Student: The target is the manganese transport regulator from Erysipelotrichia.

Target sequence: MKKTSKAIEDYLEAFYILYNNKEPLESARVSRLLNVSRPAVNKATHELMRLGFINKTPYSEIEFTPSGKRIAKKVYHRHTTLKKYLLSLGVSEKNADRDCCLIEHVLSEETFKKIENLVKEK

Starting nanobody, numbered sequentially along the chain: QVQLVESGGGLVQAGGSLKVSCAASGRTIKNYSVAWFRQAPGKEREFVSGITSYGGTHYADSVKGRFTISRDNTKNTVSLQMDSLKPEDTAVYYCAAALTRRADRWGEEYFDYWGQGTQVTVSS

Predicted complex (target, then binder):
Amino acid sequence: MKKTSKAIEDYLEAFYILYNNKEPLESARVSRLLNVSRPAVNKATHELMRLGFINKTPYSEIEFTPSGKRIAKKVYHRHTTLKKYLLSLGVSEKNADRDCCLIEHVLSEETFKKIENLVKEK
Amino acid sequence: QVQLVESGGGLVQAGGSLKVSCAASGRTIKNYSVAWFRQAPGKEREFVSGITSYGGTHYADSVKGRFTISRDNTKNTVSLQMDSLKPEDTAVYYCAAALTRRADRWGEEYFDYWGQGTQVTVSS
Repeated sequence: MKKTSKAIEDYLEAFYILYNNKEPLESARVSRLLNVSRPAVNKATHELMRLGFINKTPYSEIEFTPSGKRIAKKVYHRHTTLKKYLLSLGVSEKNADRDCCLIEHVLSEETFKKIENLVKEK
Repeated sequence: QVQLVESGGGLVQAGGSLKVSCAASGRTIKNYSVAWFRQAPGKEREFVSGITSYGGTHYADSVKGRFTISRDNTKNTVSLQMDSLKPEDTAVYYCAAALTRRADRWGEEYFDYWGQGTQVTVSS
């Protein structure tokens, strides 16, 4: 079972956001999404390939492996759910964005599921 | 590819109102931040107003209280209602779009897609 760090999960989520919106998987776009340098994006891309979370074929875009996509979708779902919850409490968009990015990595699955149920019922 | 087309520009007297719209095609813009920028002759393009995918709105100080930005994801549009117009609001107004991740990124360098612009002229 592969171990994923916050940094790896943040990059997987960023690639998933681009993939899901059919945007080009370019280092400049990921750099803007995560506010990191383009060289950092390139290094992370190679690490994701080494870990088996993404593939690149000779003439294609970056593709998720099944395990990479599963992790990316999970992190994306936690992020969007937590942000919706915080906004529903009246938290400003700036603070909701900051706080959900931190909280999503520390919550137990139990706690997340309870929050998710509250968001779904609204 | 997202294509943006502005409409609604024109000539209006000072104190009047005008609504400019940005229609997006190619993809839904529901996950995008959309901003209005403007450029007067001989001046640099400046931020006017922006709206995130979550509905957060932002305004340049020069337009606060006079301009209102809104979005309609079912029509794939973003609109800017401009009230109490002044001659200094005369400019070409551009809409721009980028995927939302951060609420506070409104520099023009952060936007990937741009419309052609629509002229707004406010007479004395």

Tutor: All structures and binding outcomes here are computed rather than measured.

Student: Does the binder gain or lose affinity with Y54→D/Y113→K? Its Y54, in CDR2, lies against target K83 and L87, and Y113, in CDR3, hydrogen-bonds to target E23.

Tutor: It is predicted to lose a great deal, so the starting design remains the reference, our best so far. No reliable bound arrangement emerges. Trading aromatic rings for charged groups may cost packing, but I cannot apportion the loss between the replacements.

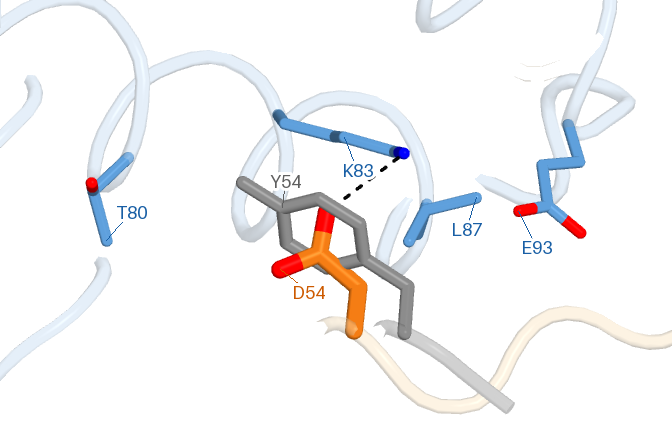
Y54→D beside target T80, K83, L87 and E93, with the old side chain gray, the new one orange and target residues blue. Here and below, any dashes link polar atoms that lie close in one sampled model; the text follows the consensus of the predictions, so the two can differ.

Student: How does L99→S/R102→Q, in CDR3, alter the interaction? L99 rests against target L18, N21 and E23, while R102 only grazes target D97.

Tutor: The predicted interaction is diminished. The binder's placement is too uncertain to describe new contacts. Small, polar serine may fail to cover the surface that leucine does, though the effect of R102→Q is not separated out.

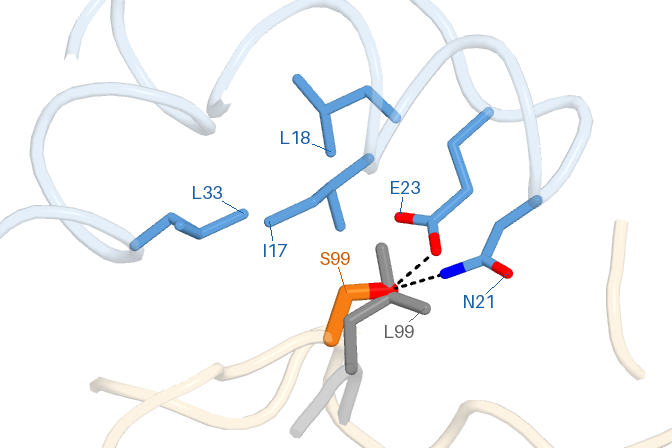
L99→S with target I17, L18, N21, E23 and L33.

Student: In CDR1, Y32 leans on target E23 and hydrogen-bonds to it. How does Y32→N alter recognition?

Tutor: Recognition is expected to worsen, and the complex cannot be modelled with confidence. Asparagine can donate hydrogen bonds, but it is probably too short to reach E23 as tyrosine does.

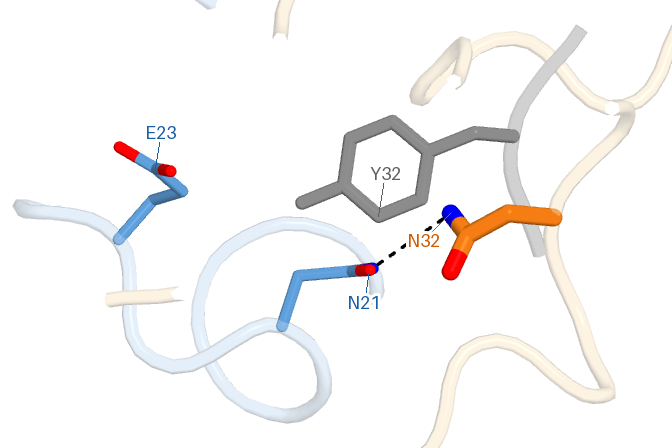
Y32→N near target N21 and E23.

Student: How would binding shift with Y54→F, at the tyrosine lying against target K83 and L87?

Tutor: By the prediction, it would probably not shift, and the reference stays. Phenylalanine contacts target K83, K84 and L87, while binder R101 picks up target H79. The hydroxyl seems dispensable, presumably because the ring is what suits leucine and the hydrocarbon stems of the lysines.

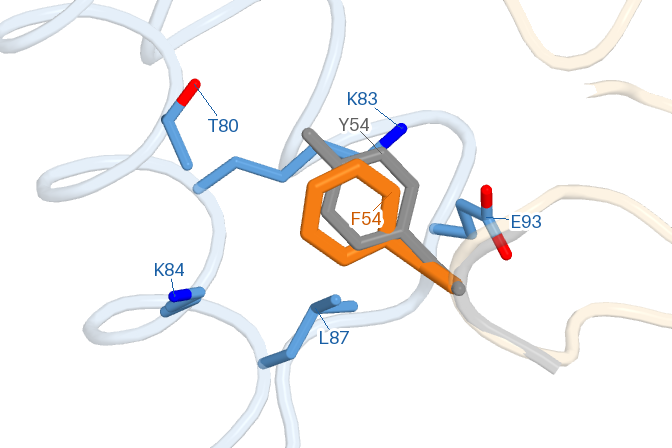
Y54→F with target T80, K83, K84, L87 and E93.

Student: Does R105→L/Y113→R gain or lose affinity? In CDR3, R105 hydrogen-bonds to the backbone of target R32 and touches N35, and Y113 bonds to target E23.

Tutor: Neither; predicted affinity is conserved, and the pair is not kept. L105 hardly reaches N35. R113 forms a salt bridge with E23 but sits near the target's positive R29. Binder R27 also loses its bridge to E23 and its bond to the backbone of target K22, so gains and losses may cancel.

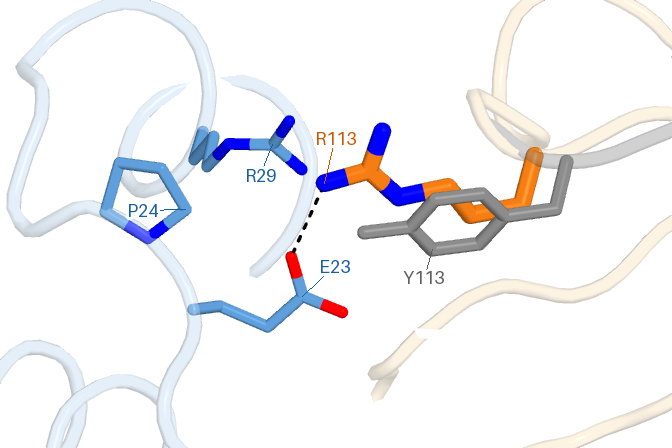
Y113→R beside target E23, P24 and R29.

Student: What does Y32→F do to the interaction, given that tyrosine's packing and hydrogen bond with target E23?

Tutor: The computed interaction is diminished, with no dependable placement of the binder. Phenylalanine keeps the ring and lacks only the hydroxyl. Together with the asparagine variant, this suggests that the position needs a hydrogen-bond donor held at tyrosine's reach.

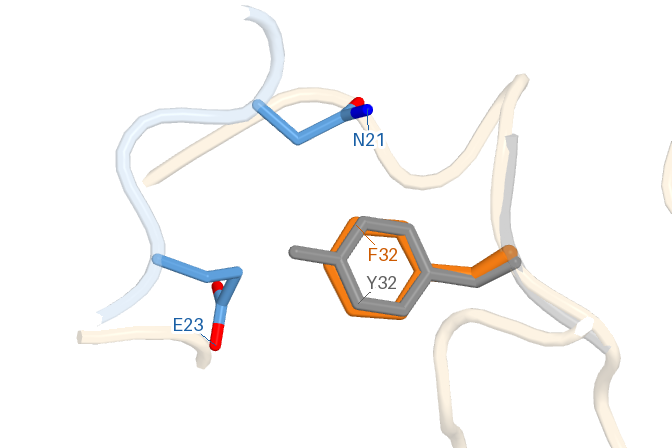
Y32→F near target N21 and E23.

Student: How does R102→F alter recognition? The arginine makes only glancing contact with target D97.

Tutor: Predicted recognition improves, and this variant becomes the reference. F102 settles against target L34. Neighbouring binder R101 gains contact with L34 too, plus a salt bridge to target E104, although binder R27 loses its bond to the backbone of target K22. The ring likely exploits a hydrophobic spot that arginine leaves unused.

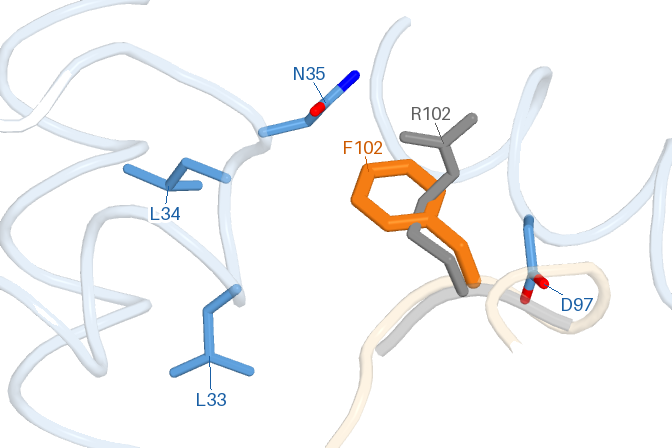
R102→F with target L33, L34, N35 and D97.

Student: In this reference, binder R105 just brushes target N35. How would binding shift with R105→Q?

Tutor: It is predicted to strengthen, so Q105 joins F102 in the reference. Glutamine hydrogen-bonds to target N35 and the backbone of R32, while binder R101 exchanges contact with target I17 for L33. A neutral amide can both donate and accept hydrogen bonds, which may suit this polar spot better than arginine or the earlier leucine.

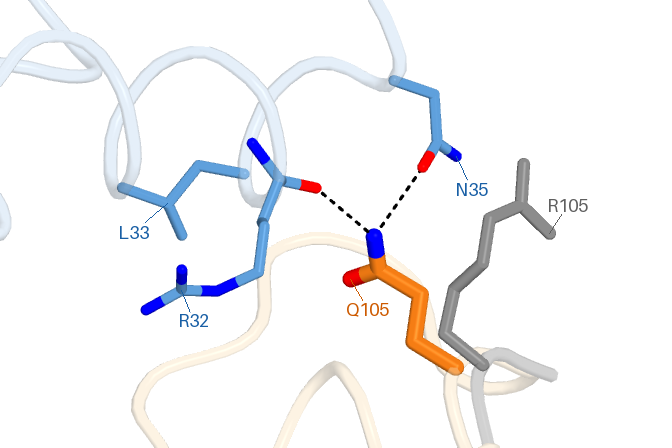
R105→Q beside target R32, L33 and N35.

Student: Does T52→N/A103→S gain or lose affinity? T52, in CDR2, hydrogen-bonds to target E93. A103, in CDR3, touches E93 and bonds through its backbone to target D97.

Tutor: It gains predicted affinity, and both replacements enter the reference. N52 keeps the bond to E93, and S103 adds a side-chain bond to D97. Binder H58 now bonds to E93 while the backbone of binder G56 lets go, and Q105 reaches the backbone of target L33. Small donors plausibly suit this acidic patch, but neither replacement can take the credit alone.

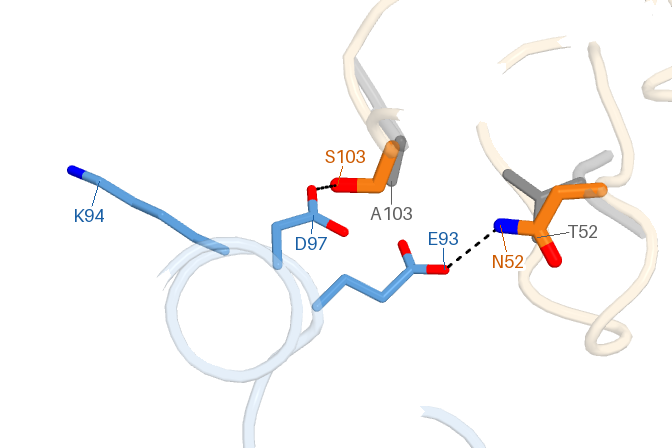
T52→N/A103→S with target E93, K94 and D97.

Student: Binder Y54 now lies across target K83, K84 and L87. How does Y54→S alter the interaction?

Tutor: The modelled interaction is diminished. Serine retains only a faint contact with L87. Since phenylalanine is tolerated here, the likely cause is the missing ring, whose broad surface a small polar side chain cannot supply.

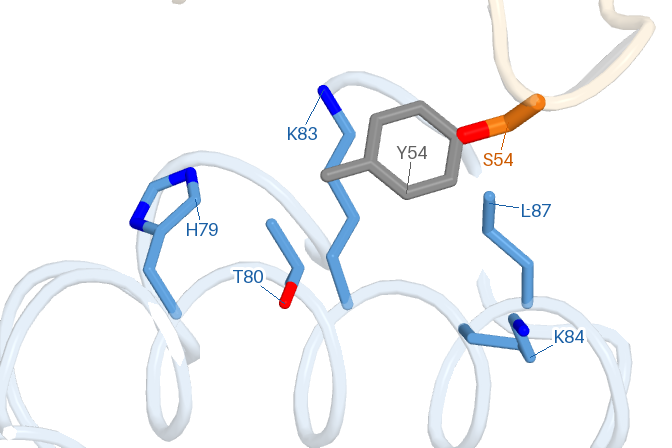
Y54→S with target H79, T80, K83, K84 and L87.

Student: How does R27→K, in CDR1, affect recognition? The arginine bonds to the backbone of target N21, touches K22 and forms a salt bridge with E23.

Tutor: Predicted recognition is unchanged, and the reference keeps arginine. Lysine preserves the salt bridge and bonds to the backbones of target N21 and K22. Either long, positive side chain appears able to serve this loop.

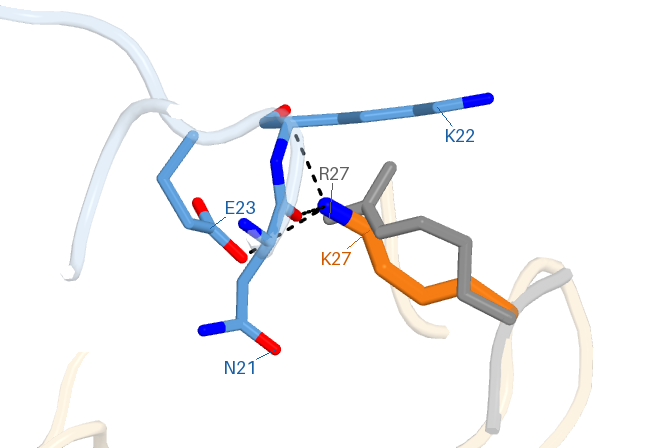
R27→K beside target N21, K22 and E23.

Student: How would binding shift with G56→V/L99→S? G56, in CDR2, scarcely meets target E93, while L99 nestles among target I17, L18, N21 and E23.

Tutor: The prediction is that it would weaken. V56 rests against E93, and S99 hydrogen-bonds to N21 but gives up leucine's packing. Binder N31 and Q105 lose their bonds to target N21 and N35, respectively. Both variants containing S99 fare worse, which casts suspicion on serine, although neither isolates it.

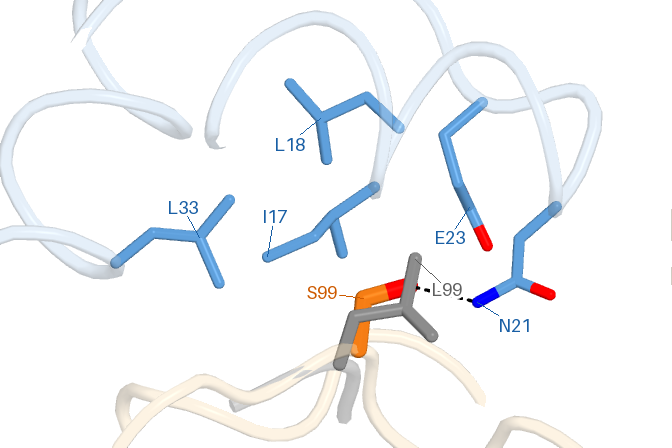
L99→S among target I17, L18, N21, E23 and L33.

Student: Does E109→S gain or lose affinity? This CDR3 glutamate has only marginal contact with target R32.

Tutor: Neither; computed affinity is conserved, and the reference stands. Serine is similarly peripheral to R32, so the negative charge here probably contributes little.

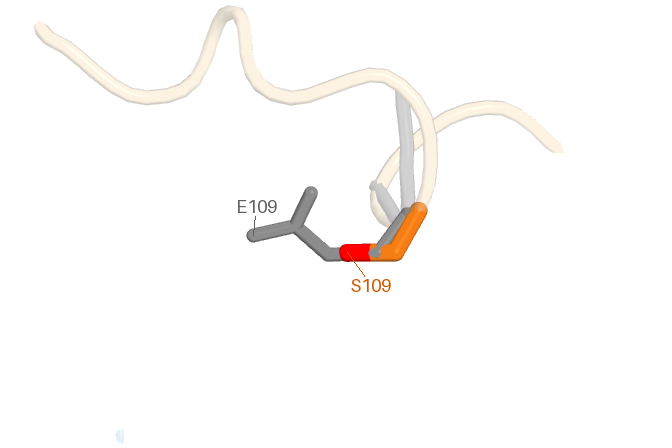
E109→S, with no target residue close enough to be drawn.

Student: D112, in CDR3, forms salt bridges with target R29 and R32. How does D112→E alter the interaction?

Tutor: It leaves the predicted interaction about the same, so aspartate stays. Glutamate keeps the bridge to R32 and lies against R29 without bridging to it. The longer acid seems to offer a roughly even trade.

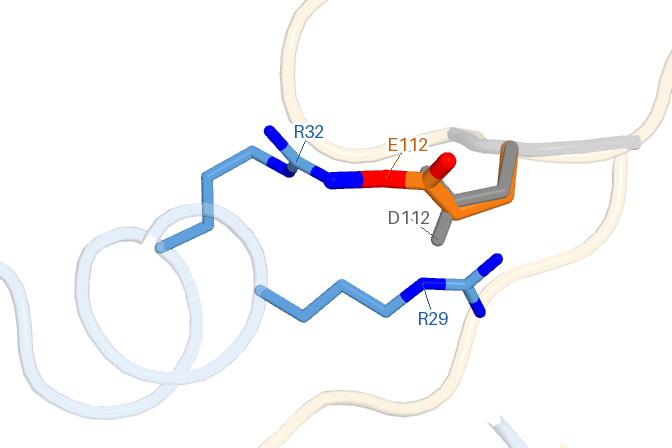
D112→E beside target R29 and R32.

Student: What happens to recognition with F102→I? The phenylalanine contacts target L34 and D97.

Tutor: Recognition is predicted to worsen. Isoleucine still meets D97 but misses L34, and binder R101 shifts its packing from target L33 and H79 to E13 and I17. Hydrophobicity alone is apparently insufficient; the ring's reach and flat shape may be what place it against L34.

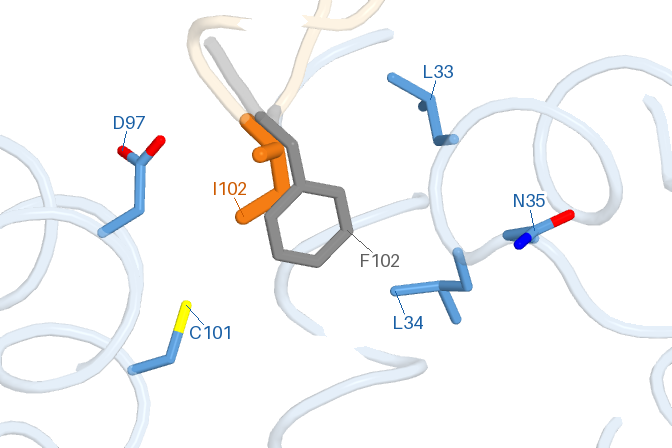
F102→I with target L33, L34, N35, D97 and C101.

Student: How would binding shift with L99→V alone, at the leucine touching target I17, L18, N21 and E23?

Tutor: It would be expected to weaken. Valine keeps I17 and N21 but loses L18 and E23. It is still hydrophobic, but shorter and branched nearer the backbone, so leucine's length probably matters. That also fits the serine variants.

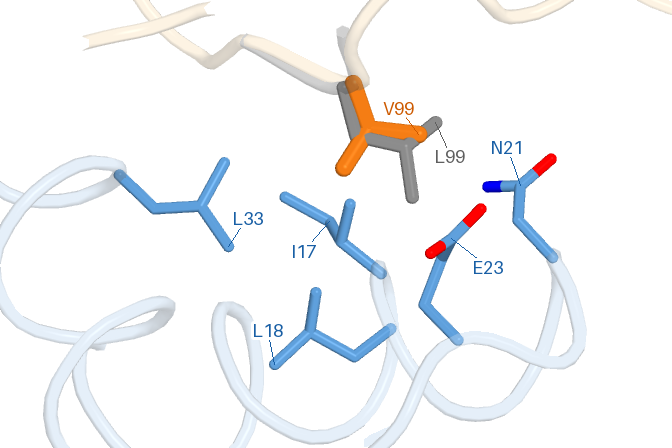
L99→V with target I17, L18, N21, E23 and L33.

Student: Does L99→F/R101→A gain or lose affinity? L99 has those same contacts. R101, also in CDR3, forms salt bridges with target D10, E13 and E104 and lies against L33, L34 and H79.

Tutor: Predicted affinity falls sharply, and no trustworthy complex emerges. Alanine cannot pair with that acidic cluster, and phenylalanine may crowd the space that leucine fills. Either or both could be responsible.

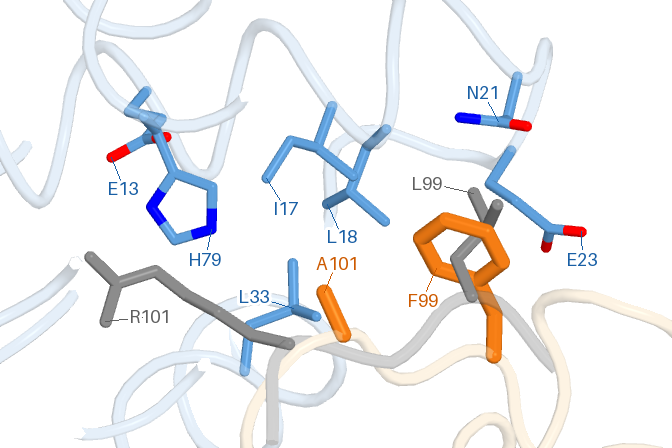
L99→F/R101→A with target E13, I17, L18, N21, E23, L33 and H79.

Student: How does G56→R alter the interaction, where glycine only skims target E93?

Tutor: The computed interaction is essentially unaltered, and glycine stays. Arginine reaches target L87 and E93, but the added contacts bring no clear benefit, and they do not reveal why.

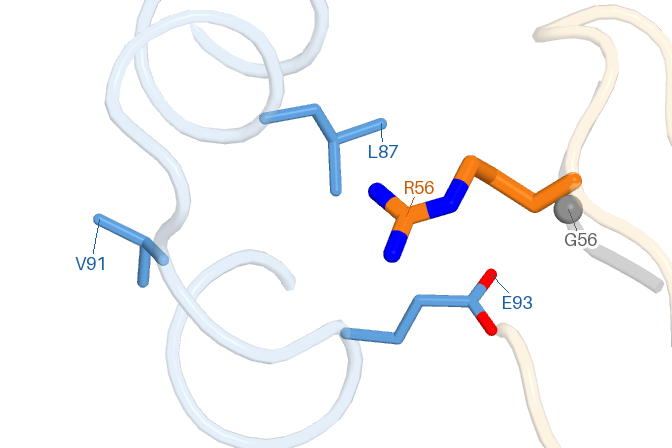
G56→R near target L87, V91 and E93.

Student: Which design comes out best overall?

Tutor: The reference carrying T52→N/R102→F/A103→S/R105→Q. It is predicted to bind far better than the starting nanobody, and its interface is modelled with confidence.

Final sequence: QVQLVESGGGLVQAGGSLKVSCAASGRTIKNYSVAWFRQAPGKEREFVSGINSYGGTHYADSVKGRFTISRDNTKNTVSLQMDSLKPEDTAVYYCAAALTRFSDQWGEEYFDYWGQGTQVTVSS

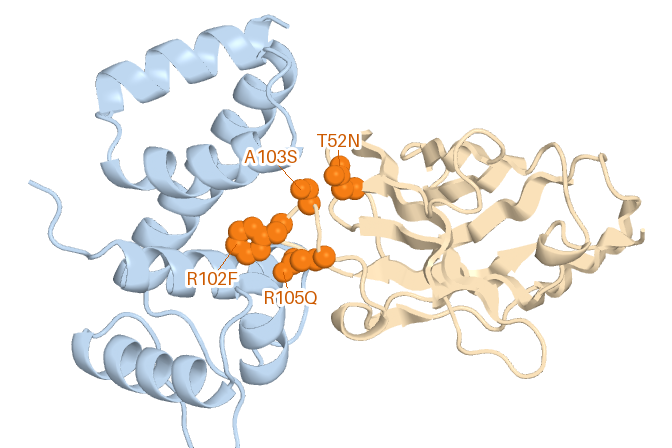
The whole final complex, with the target pale blue, the binder pale orange and side chains that differ from the start as orange spheres.

Student: So what does this target want from a binder?

Tutor: The predictions favor well-fitted nonpolar side chains: leucine at binder position 99 against target I17 and L18, phenylalanine at 102 against target L34, and an aromatic ring at 54 across target K83, K84 and L87.

Around these, they favor precisely placed polar groups. Binder Y32 offers its hydroxyl to target E23, and Q105 offers its amide to target N35 and the nearby backbone. Binder N52 and S103, supported only as a pair, meet target E93 and D97. The models also place binder R101 in the target's acidic cluster of D10, E13 and E104, which argues for keeping it, though no variant changes it alone. Arginine or lysine serves at binder position 27, and either acid at 112, while 56 and 109 show some latitude.

The predictions argue against shortening binder L99, removing the ring at 54 or 102, and giving up the tyrosine at 32, even for a residue as similar as phenylalanine.